Scientist: The target is a DUF86 domain-containing protein from Alphaproteobacteria: MPSSNPKQRYKDIIKSISDIYDDLSDMKFEDLLKDGKTFRSVVYSLQTISEAAVKLGYHAEEHASNVDWRSIRGFGNISRHDYGEVSPVIIWETVHNDLPILVTECQNIIEKLENSPNPDGSNPIKGKL

The starting nanobody, numbered sequentially, is: QVQLVESGGGSVQAGGSLRLSCAASGNTEYIYMMGWFRQGPGKEREGVASIRISDGKTYYTDSVKGRFTISQDNAKNTIYLQMNSLKPEDTAMYFCAGGFVNSYGAFEPSAYKYWGRGTQVTVSS

In silico complex, binder last:
Amino acid sequence: MPSSNPKQRYKDIIKSISDIYDDLSDMKFEDLLKDGKTFRSVVYSLQTISEAAVKLGYHAEEHASNVDWRSIRGFGNISRHDYGEVSPVIIWETVHNDLPILVTECQNIIEKLENSPNPDGSNPIKGKL
Amino acid sequence: QVQLVESGGGSVQAGGSLRLSCAASGNTEYIYMMGWFRQGPGKEREGVASIRISDGKTYYTDSVKGRFTISQDNAKNTIYLQMNSLKPEDTAMYFCAGGFVNSYGAFEPSAYKYWGRGTQVTVSS
Repeated sequence: MPSSNPKQRYKDIIKSISDIYDDLSDMKFEDLLKDGKTFRSVVYSLQTISEAAVKLGYHAEEHASNVDWRSIRGFGNISRHDYGEVSPVIIWETVHNDLPILVTECQNIIEKLENSPNPDGSNPIKGKL
Repeated sequence: QVQLVESGGGSVQAGGSLRLSCAASGNTEYIYMMGWFRQGPGKEREGVASIRISDGKTYYTDSVKGRFTISQDNAKNTIYLQMNSLKPEDTAMYFCAGGFVNSYGAFEPSAYKYWGRGTQVTVSS
């Protein structure tokens, strides 16, 4: 079931990215390998991003077709690996390669929604616009 | 949208000081990092100093460490660059930048979404 407030789901994603950036600060990859608490915190935030993207449903694809939303939703699978281990390399690459693009697109979507007839992102009743 | 407006540029002799200001307006909630970049004659734009808005952590390039100080006043949505012991090499157009940029991109111009028009700093020998 798509969220009744898609704009808030995009804000939730941005907040989780903010938490990841705060947690990592200016840490080097080698430091992350030695800091299990920071690593688990980042993994949790990626799971939160995945959950928000799931709740967005097709709204995400409709508003940012250039983002691979299936991959974003897949962050939950990475964080829920059955052996309890998640690759630090994959986490590091996600943070450096994927999150900057994701946060930019979420911001662009929110800006478009704020300039539309339904600024919270819900679909209007047909014929009322 | 976000607008960034710089002020405080000017001319000064070597060894002098200047303080730049950058006021942000609009949807500033989308700014995670702000910073100063500069572009000298015939040179590419380069990072100078950046500040993480959430906790005030600062980042400096080696060429300005110990001479420049970046700071923020979040109540005014403003950052500052205190420039001391200025050298002729510091002569440049200084730009304020803002965006949702992590520390690894703190000095990458392409990582910043919002830019000011720039303010000229000229340091004479």

Colleague: All structures and binding effects here come from computational prediction rather than laboratory measurement.

Scientist: Is the Y104K variant a stronger or weaker binder than the starting design?

Colleague: Weaker, by prediction. Y104, in the binder's CDR3, rests against target D26, M27, W92 and H96 and hydrogen-bonds to the M27 backbone. Lysine keeps only the H96 contact. A few contacts appear elsewhere, but they probably cannot replace that broad footprint. The starting design remains the current lead.

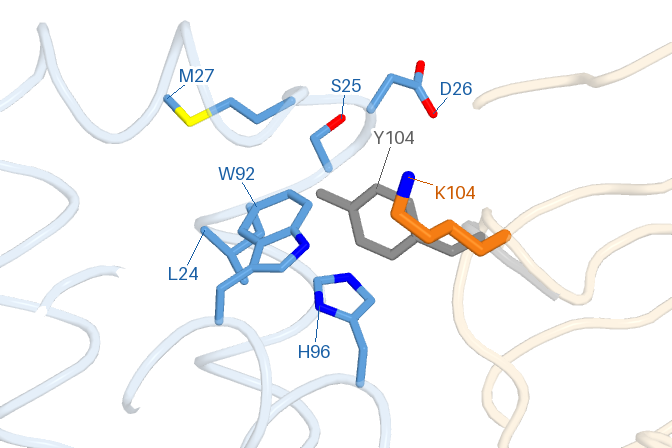
Y104K near target D26, M27, W92 and H96, with the old side chain gray, the new one orange and target residues blue. The close-ups each come from a single predicted structure, whose polar contacts are dashed; some don't hold up in repeat predictions, and the text doesn't count them.

Scientist: Say what Y30F, in CDR1, does to the interaction with the target.

Colleague: It tightens the predicted interaction. The backbone hydrogen bond and packing with target Q107 remain, and the ring now also meets I110 and E111. Shedding the hydroxyl plausibly helps it settle against the nonpolar parts of these side chains. This variant becomes the current lead.

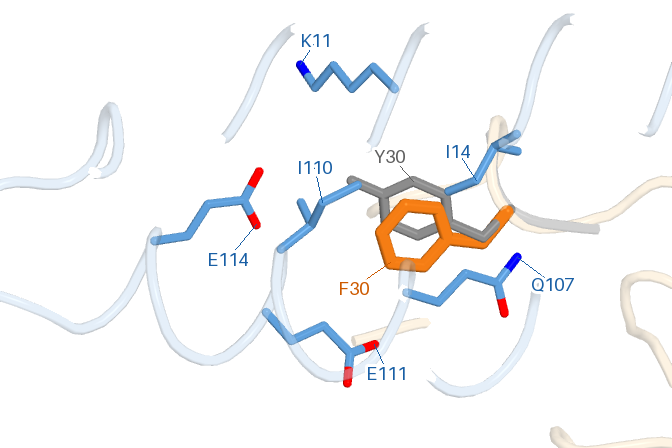
Y30F beside target Q107, I110 and E111.

Scientist: After N27Y/F30Y/Y104W, does the binder hold the target more or less avidly?

Colleague: Much less avidly, the model suggests. In CDR1, binder N27 trades a hydrogen bond to target E114 for glancing contact, and F30Y undoes the previous gain. W104 keeps much of the tyrosine's footprint, including the bond to the target's M27 backbone. The contacts don't fully explain so large a drop, and we keep the current lead.

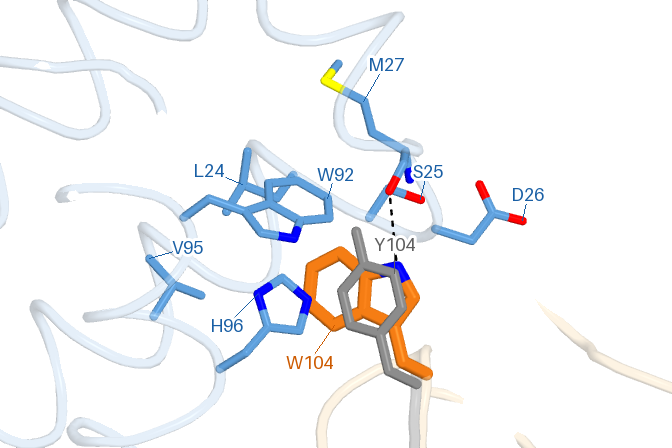
Y104W among target L24, D26, M27, W92 and H96.

Scientist: Is N102H/Y104E/K113Y/Y114G, all in CDR3, stronger or weaker than the current lead?

Colleague: Far weaker in the prediction, with no reliable bound arrangement. In the lead, binder N102 touches target Y21, K113 bonds to N108 and forms a salt bridge with E111, and Y114 also bonds to E111. These all change together, while glutamate at 104 may bring a negative charge near target D26. None can be singled out, and all are dropped.

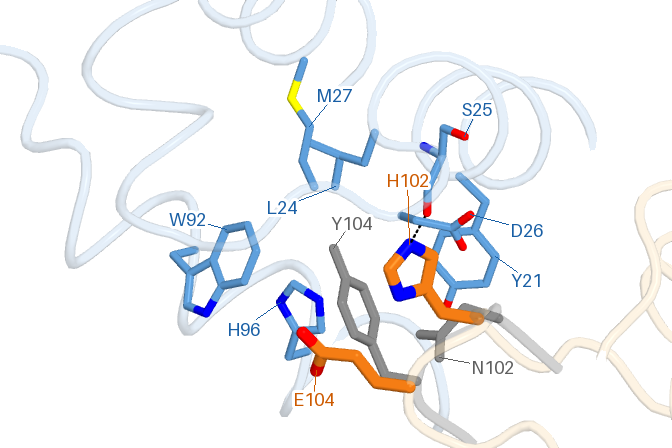
Y104E and N102H with target Y21, D26, W92 and H96.

Scientist: What does F30W/R52Q/F100V do to the interaction?

Colleague: It loosens it greatly in the model. F100, in CDR3, spans target I14, I17, S18, Y21 and V103, whereas valine reaches only Y21 and V103. Binder W30 leaves target Q107 for K11 and I14, and position 52 in CDR2 switches its hydrogen bond from target S25 to D22. Lost hydrophobic packing is a plausible cause, though not isolated. The current lead stands.

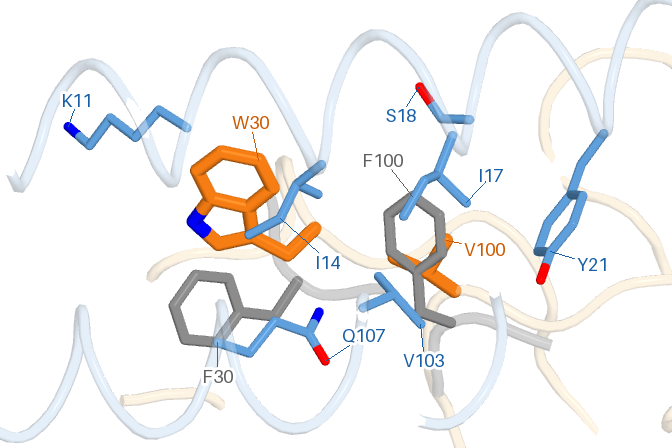
F100V and F30W with target K11, I14, Y21, V103 and Q107.

Scientist: With S103N in CDR3, is binding more or less avid?

Colleague: Less avid, as computed. Asparagine preserves the hydrogen bond to the target's S25 backbone, but neither it nor binder Y104 still lies against target D26. The larger side chain may fit this target loop less well, so serine stays.

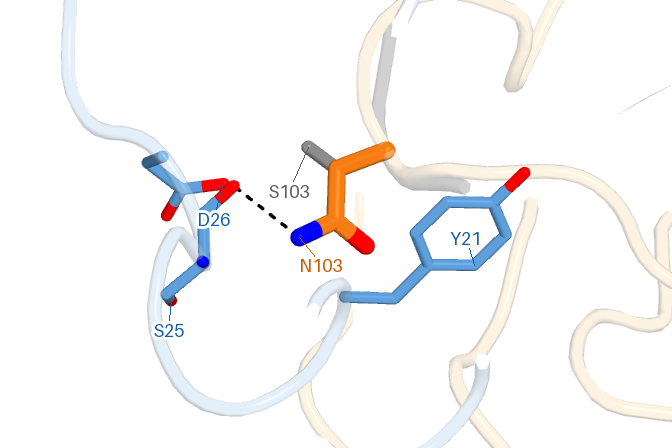
S103N beside target Y21, S25 and D26.

Scientist: Does G105A/K113R/Y114W make a stronger or weaker binder?

Colleague: A stronger one, by prediction. Binder R113 gives up lysine's salt bridge to target E111, but hydrogen-bonds to both Q107 and N108 and lies against T104. Arginine's branched tip suits neighboring amides, which may explain the gain. Binder W114 loses the bond to target E111 and only brushes Q107, while position 105 has no lasting contact before or after. The credit is shared, and all three enter the current lead.

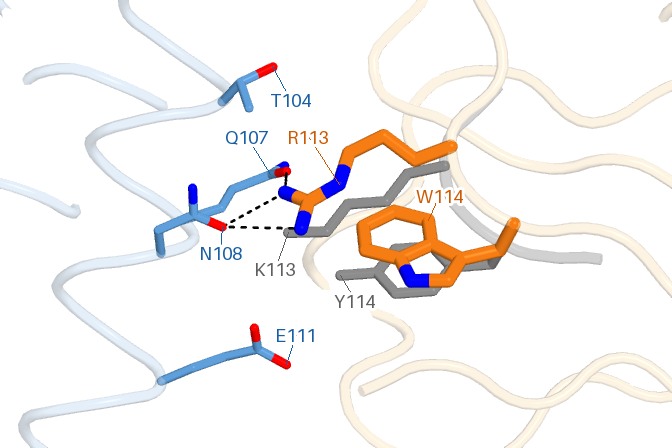
K113R and Y114W near target T104, Q107, N108 and E111.

Scientist: Say what Y32N, in CDR1, does to the interaction.

Colleague: It loosens the modelled interaction. The tyrosine covers target S18, Y21 and D22, hydrogen-bonding to both the side chain and backbone of D22. Asparagine seems too short to do this and only grazes Y21. Binder R52 gains a salt bridge to target D22, apparently without making up the loss. We keep Y32.

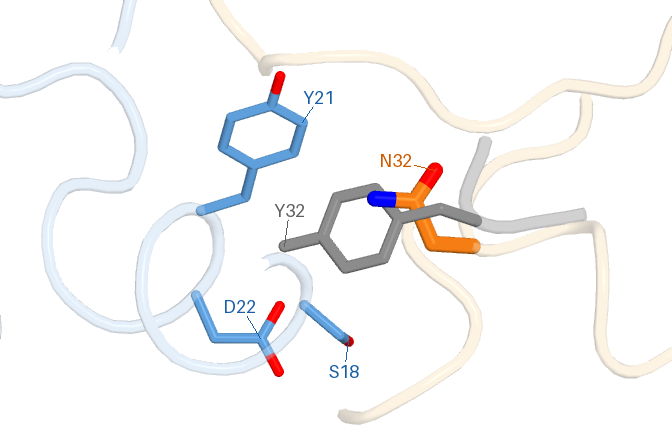
Y32N facing target S18, Y21 and D22.

Scientist: After F30W/Y59F/F100L, does it bind more or less avidly?

Colleague: Far less avidly, the prediction says. Binder W30 again loses target Q107, and position 59 in CDR2 loses its contact with target D26. Leucine at 100 is hydrophobic, yet it misses target I14 and I17, which hints that reach matters as well as greasiness. With three substitutions the blame is uncertain, and the current lead is unchanged.

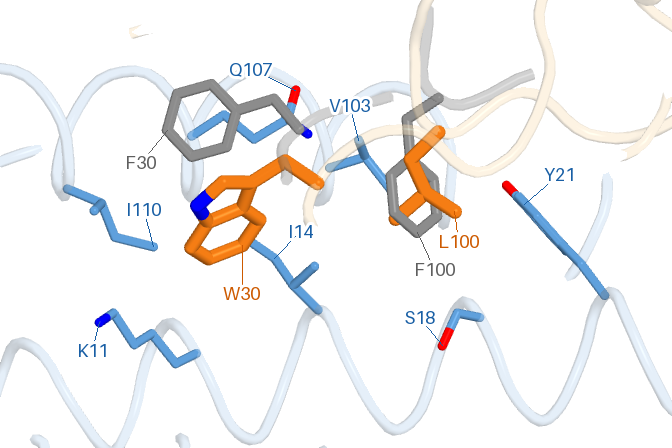
F100L and F30W with target I14, Y21, V103, Q107 and I110.

Scientist: Is S54G/N102M/Y104R/A111K stronger or weaker than the current lead?

Colleague: It is predicted to be stronger. Binder N102 touches only target Y21, while methionine extends to L24, V95 and H96, a largely nonpolar patch suited to its flexible chain. R104 retains just target D26 and W92 from the tyrosine's contacts. G54, in CDR2, gives up a hydrogen bond to target D22, and binder position 111 stays clear of the target. I suspect methionine outweighs the losses, but no trial isolates it. All four carry forward.

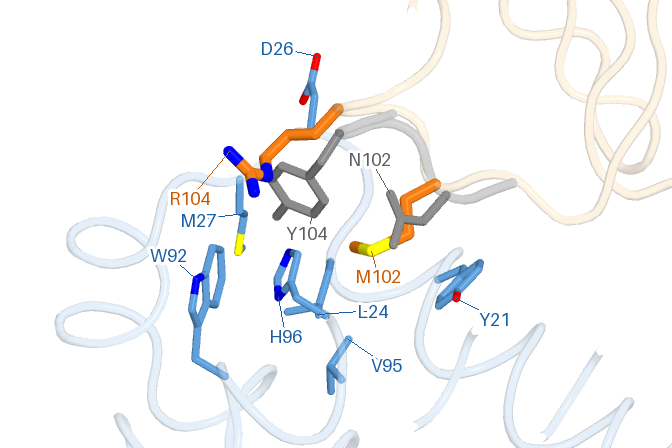
Y104R and N102M among target Y21, L24, D26, W92, V95 and H96.

Scientist: What happens to the interaction with N27Y/Y32W/R113Q?

Colleague: It is expected to loosen sharply, and the model cannot place the binder with confidence. The substitutions replace the binder's hydrogen-bonding partners for target E114, D22, and Q107 and N108, respectively. Disturbing three sites together may be too much, but there are no trustworthy new contacts to check. The current lead stays.

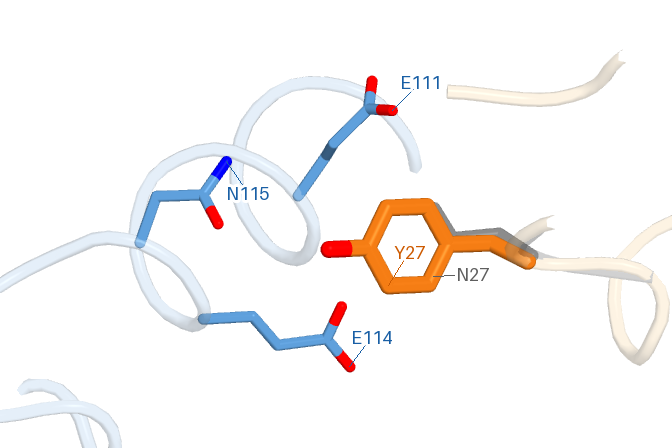
N27Y near target E111, E114 and N115, with the variant laid onto the earlier design's pose.

Scientist: After F100N alone, is the target bound more or less avidly?

Colleague: Much less avidly, it seems from the model, which finds no convincing complex. A small polar amide replaces the ring covering target I14, I17, S18, Y21 and V103. Since nothing else changes, this is good evidence that the predicted interface depends on F100, probably because it buries that hydrophobic surface. Phenylalanine is retained.

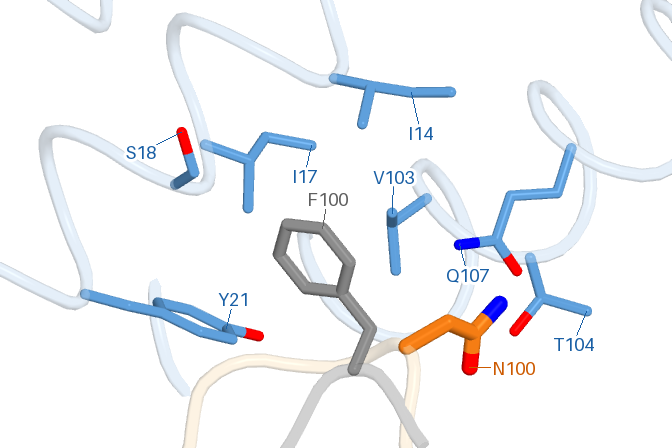
F100N near target I14, I17, Y21 and V103, with the variant laid onto the earlier design's pose.

Scientist: Is the F100E/S103K/R104K variant stronger or weaker?

Colleague: Far weaker, as predicted, and its placement is uncertain. Glutamate would put a charge on the hydrophobic surface that binder F100 covers. The lysines replace a compact serine against target S25 and D26 and an arginine against D26 and W92. Losing the ring could be enough, so we learn little about the lysines. None is kept.

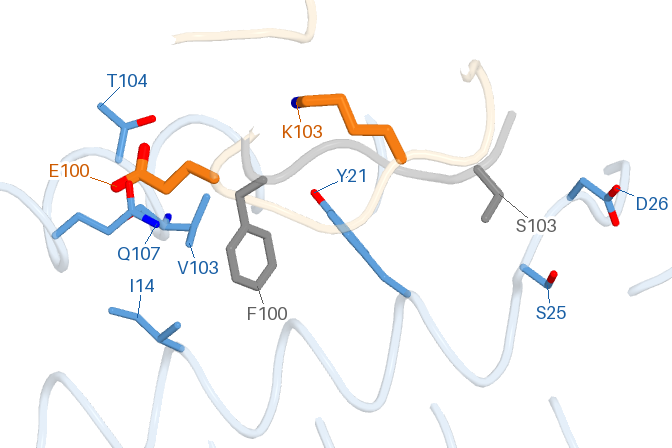
F100E and S103K near target I14, Y21, S25, D26 and V103, with the variant laid onto the earlier design's pose.

Scientist: Say what Y32V/K57R/R104T/R113N does to the interaction.

Colleague: It loosens it severely in the prediction, leaving no dependable bound structure. Valine cannot supply the tyrosine's side-chain hydrogen bonding to target D22. Threonine and asparagine shorten the binder arginines that reach target W92 and Q107, while K57, in CDR2, has little contact to lose. The shortened side chains are the likelier culprits, and we stay with the current lead.

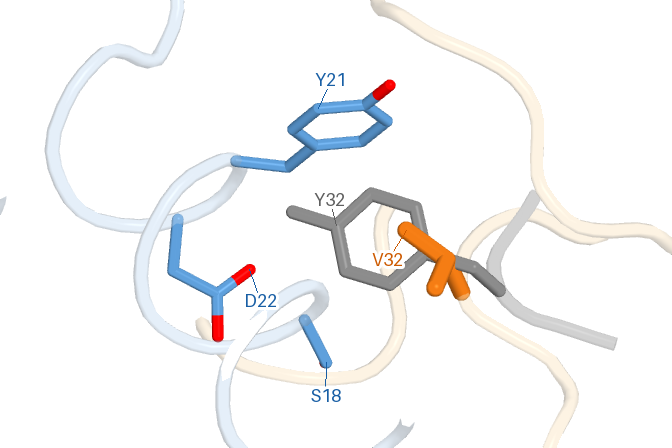
Y32V beside target S18, Y21 and D22.

Scientist: With F30Y/Y32T/R104S, is binding more or less avid?

Colleague: Far less avid, by the model's estimate, again without a credible docked arrangement. Binder position 30 regains the hydroxyl it did better without. Threonine at 32 and serine at 104 are probably too small to cover target Y21 and W92 as the tyrosine and arginine do. Their separate effects are unknown, and the set is discarded.

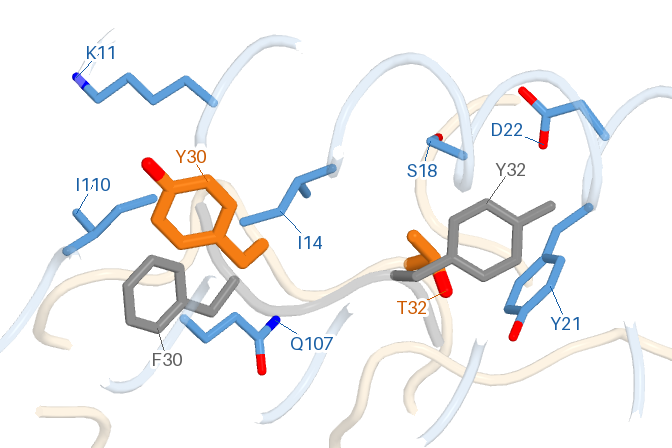
F30Y and Y32T with target S18, Y21, D22, Q107 and I110.

Scientist: Is Y32H a stronger or weaker binder than the current lead?

Colleague: Weaker, according to the prediction. Histidine still lies against target S18 and Y21 and bonds to the D22 side chain, but misses the D22 backbone. Binder R52 also swaps its bond to target S25 for a salt bridge with D22. Tyrosine's longer reach seems to matter even when another ring replaces it, so it stays.

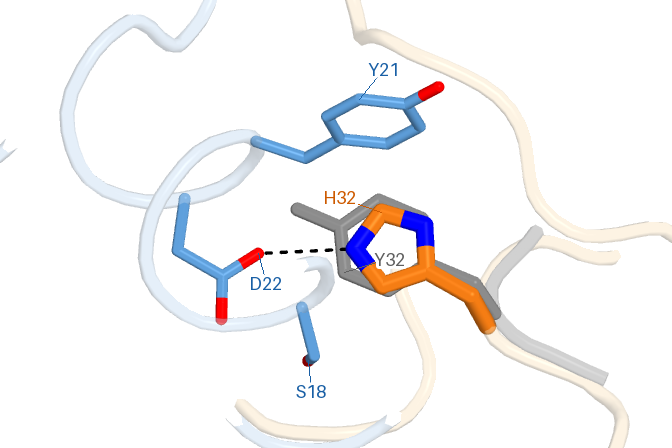
Y32H against target S18, Y21 and D22.

Scientist: What does R113G do to the interaction?

Colleague: It loosens the computed interaction. The hydrogen bonds to target Q107 and N108 vanish, and glycine makes no lasting contact. This single substitution supports a contribution from the arginine, although added loop flexibility could also play a part. R113 is kept.

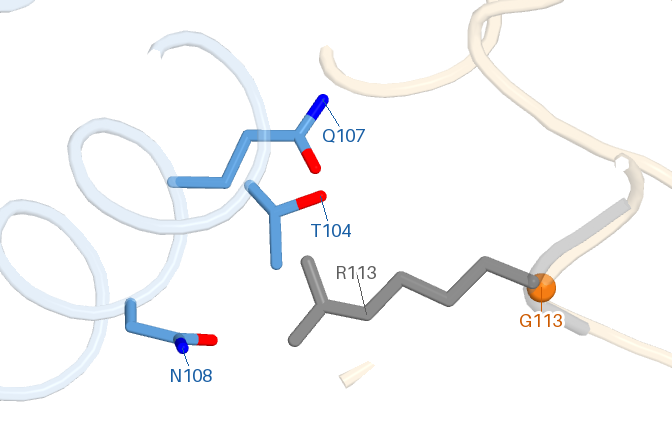
R113G near target T104, Q107 and N108.

Scientist: Which design comes out best overall?

Colleague: The one carrying Y30F/S54G/N102M/Y104R/G105A/A111K/K113R/Y114W. It is predicted to bind far better than the start, with a confidently modelled interface. Its sequence is: QVQLVESGGGSVQAGGSLRLSCAASGNTEFIYMMGWFRQGPGKEREGVASIRIGDGKTYYTDSVKGRFTISQDNAKNTIYLQMNSLKPEDTAMYFCAGGFVMSRAAFEPSKYRWWGRGTQVTVSS

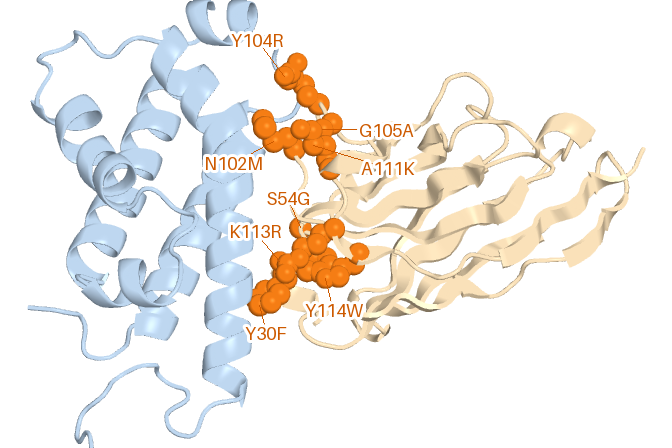
The whole final complex, with the target pale blue, the binder pale orange and side chains that differ from the start as orange spheres.

Scientist: So what does this target want from a binder?

Colleague: The predictions favor a hydrophobic center flanked by hydrogen bonds. Binder position 100 does best with phenylalanine across target I14, I17, Y21 and V103. Methionine at 102 extends the cover to target L24, V95 and H96, though its benefit is only seen in combination. Phenylalanine at 30 suits target Q107 and I110.

Around that center, they favor tyrosine at 32 to bond with target D22, arginine at 113 for target Q107 and N108, and a compact serine at 103 beside target S25 and D26. Position 104 appears to need a large side chain reaching target W92, with tyrosine preferred to lysine and arginine accepted alongside M102.

They argue against shrinking 32 or 113, enlarging 103, and putting a polar residue at 100. Tryptophan at 30 and smaller hydrophobic residues at 100 also look unpromising, though they are only tried together. Nor is a new salt bridge enough on its own: both variants in which binder R52 gains one to target D22, at the cost of Y32, are predicted to bind more weakly.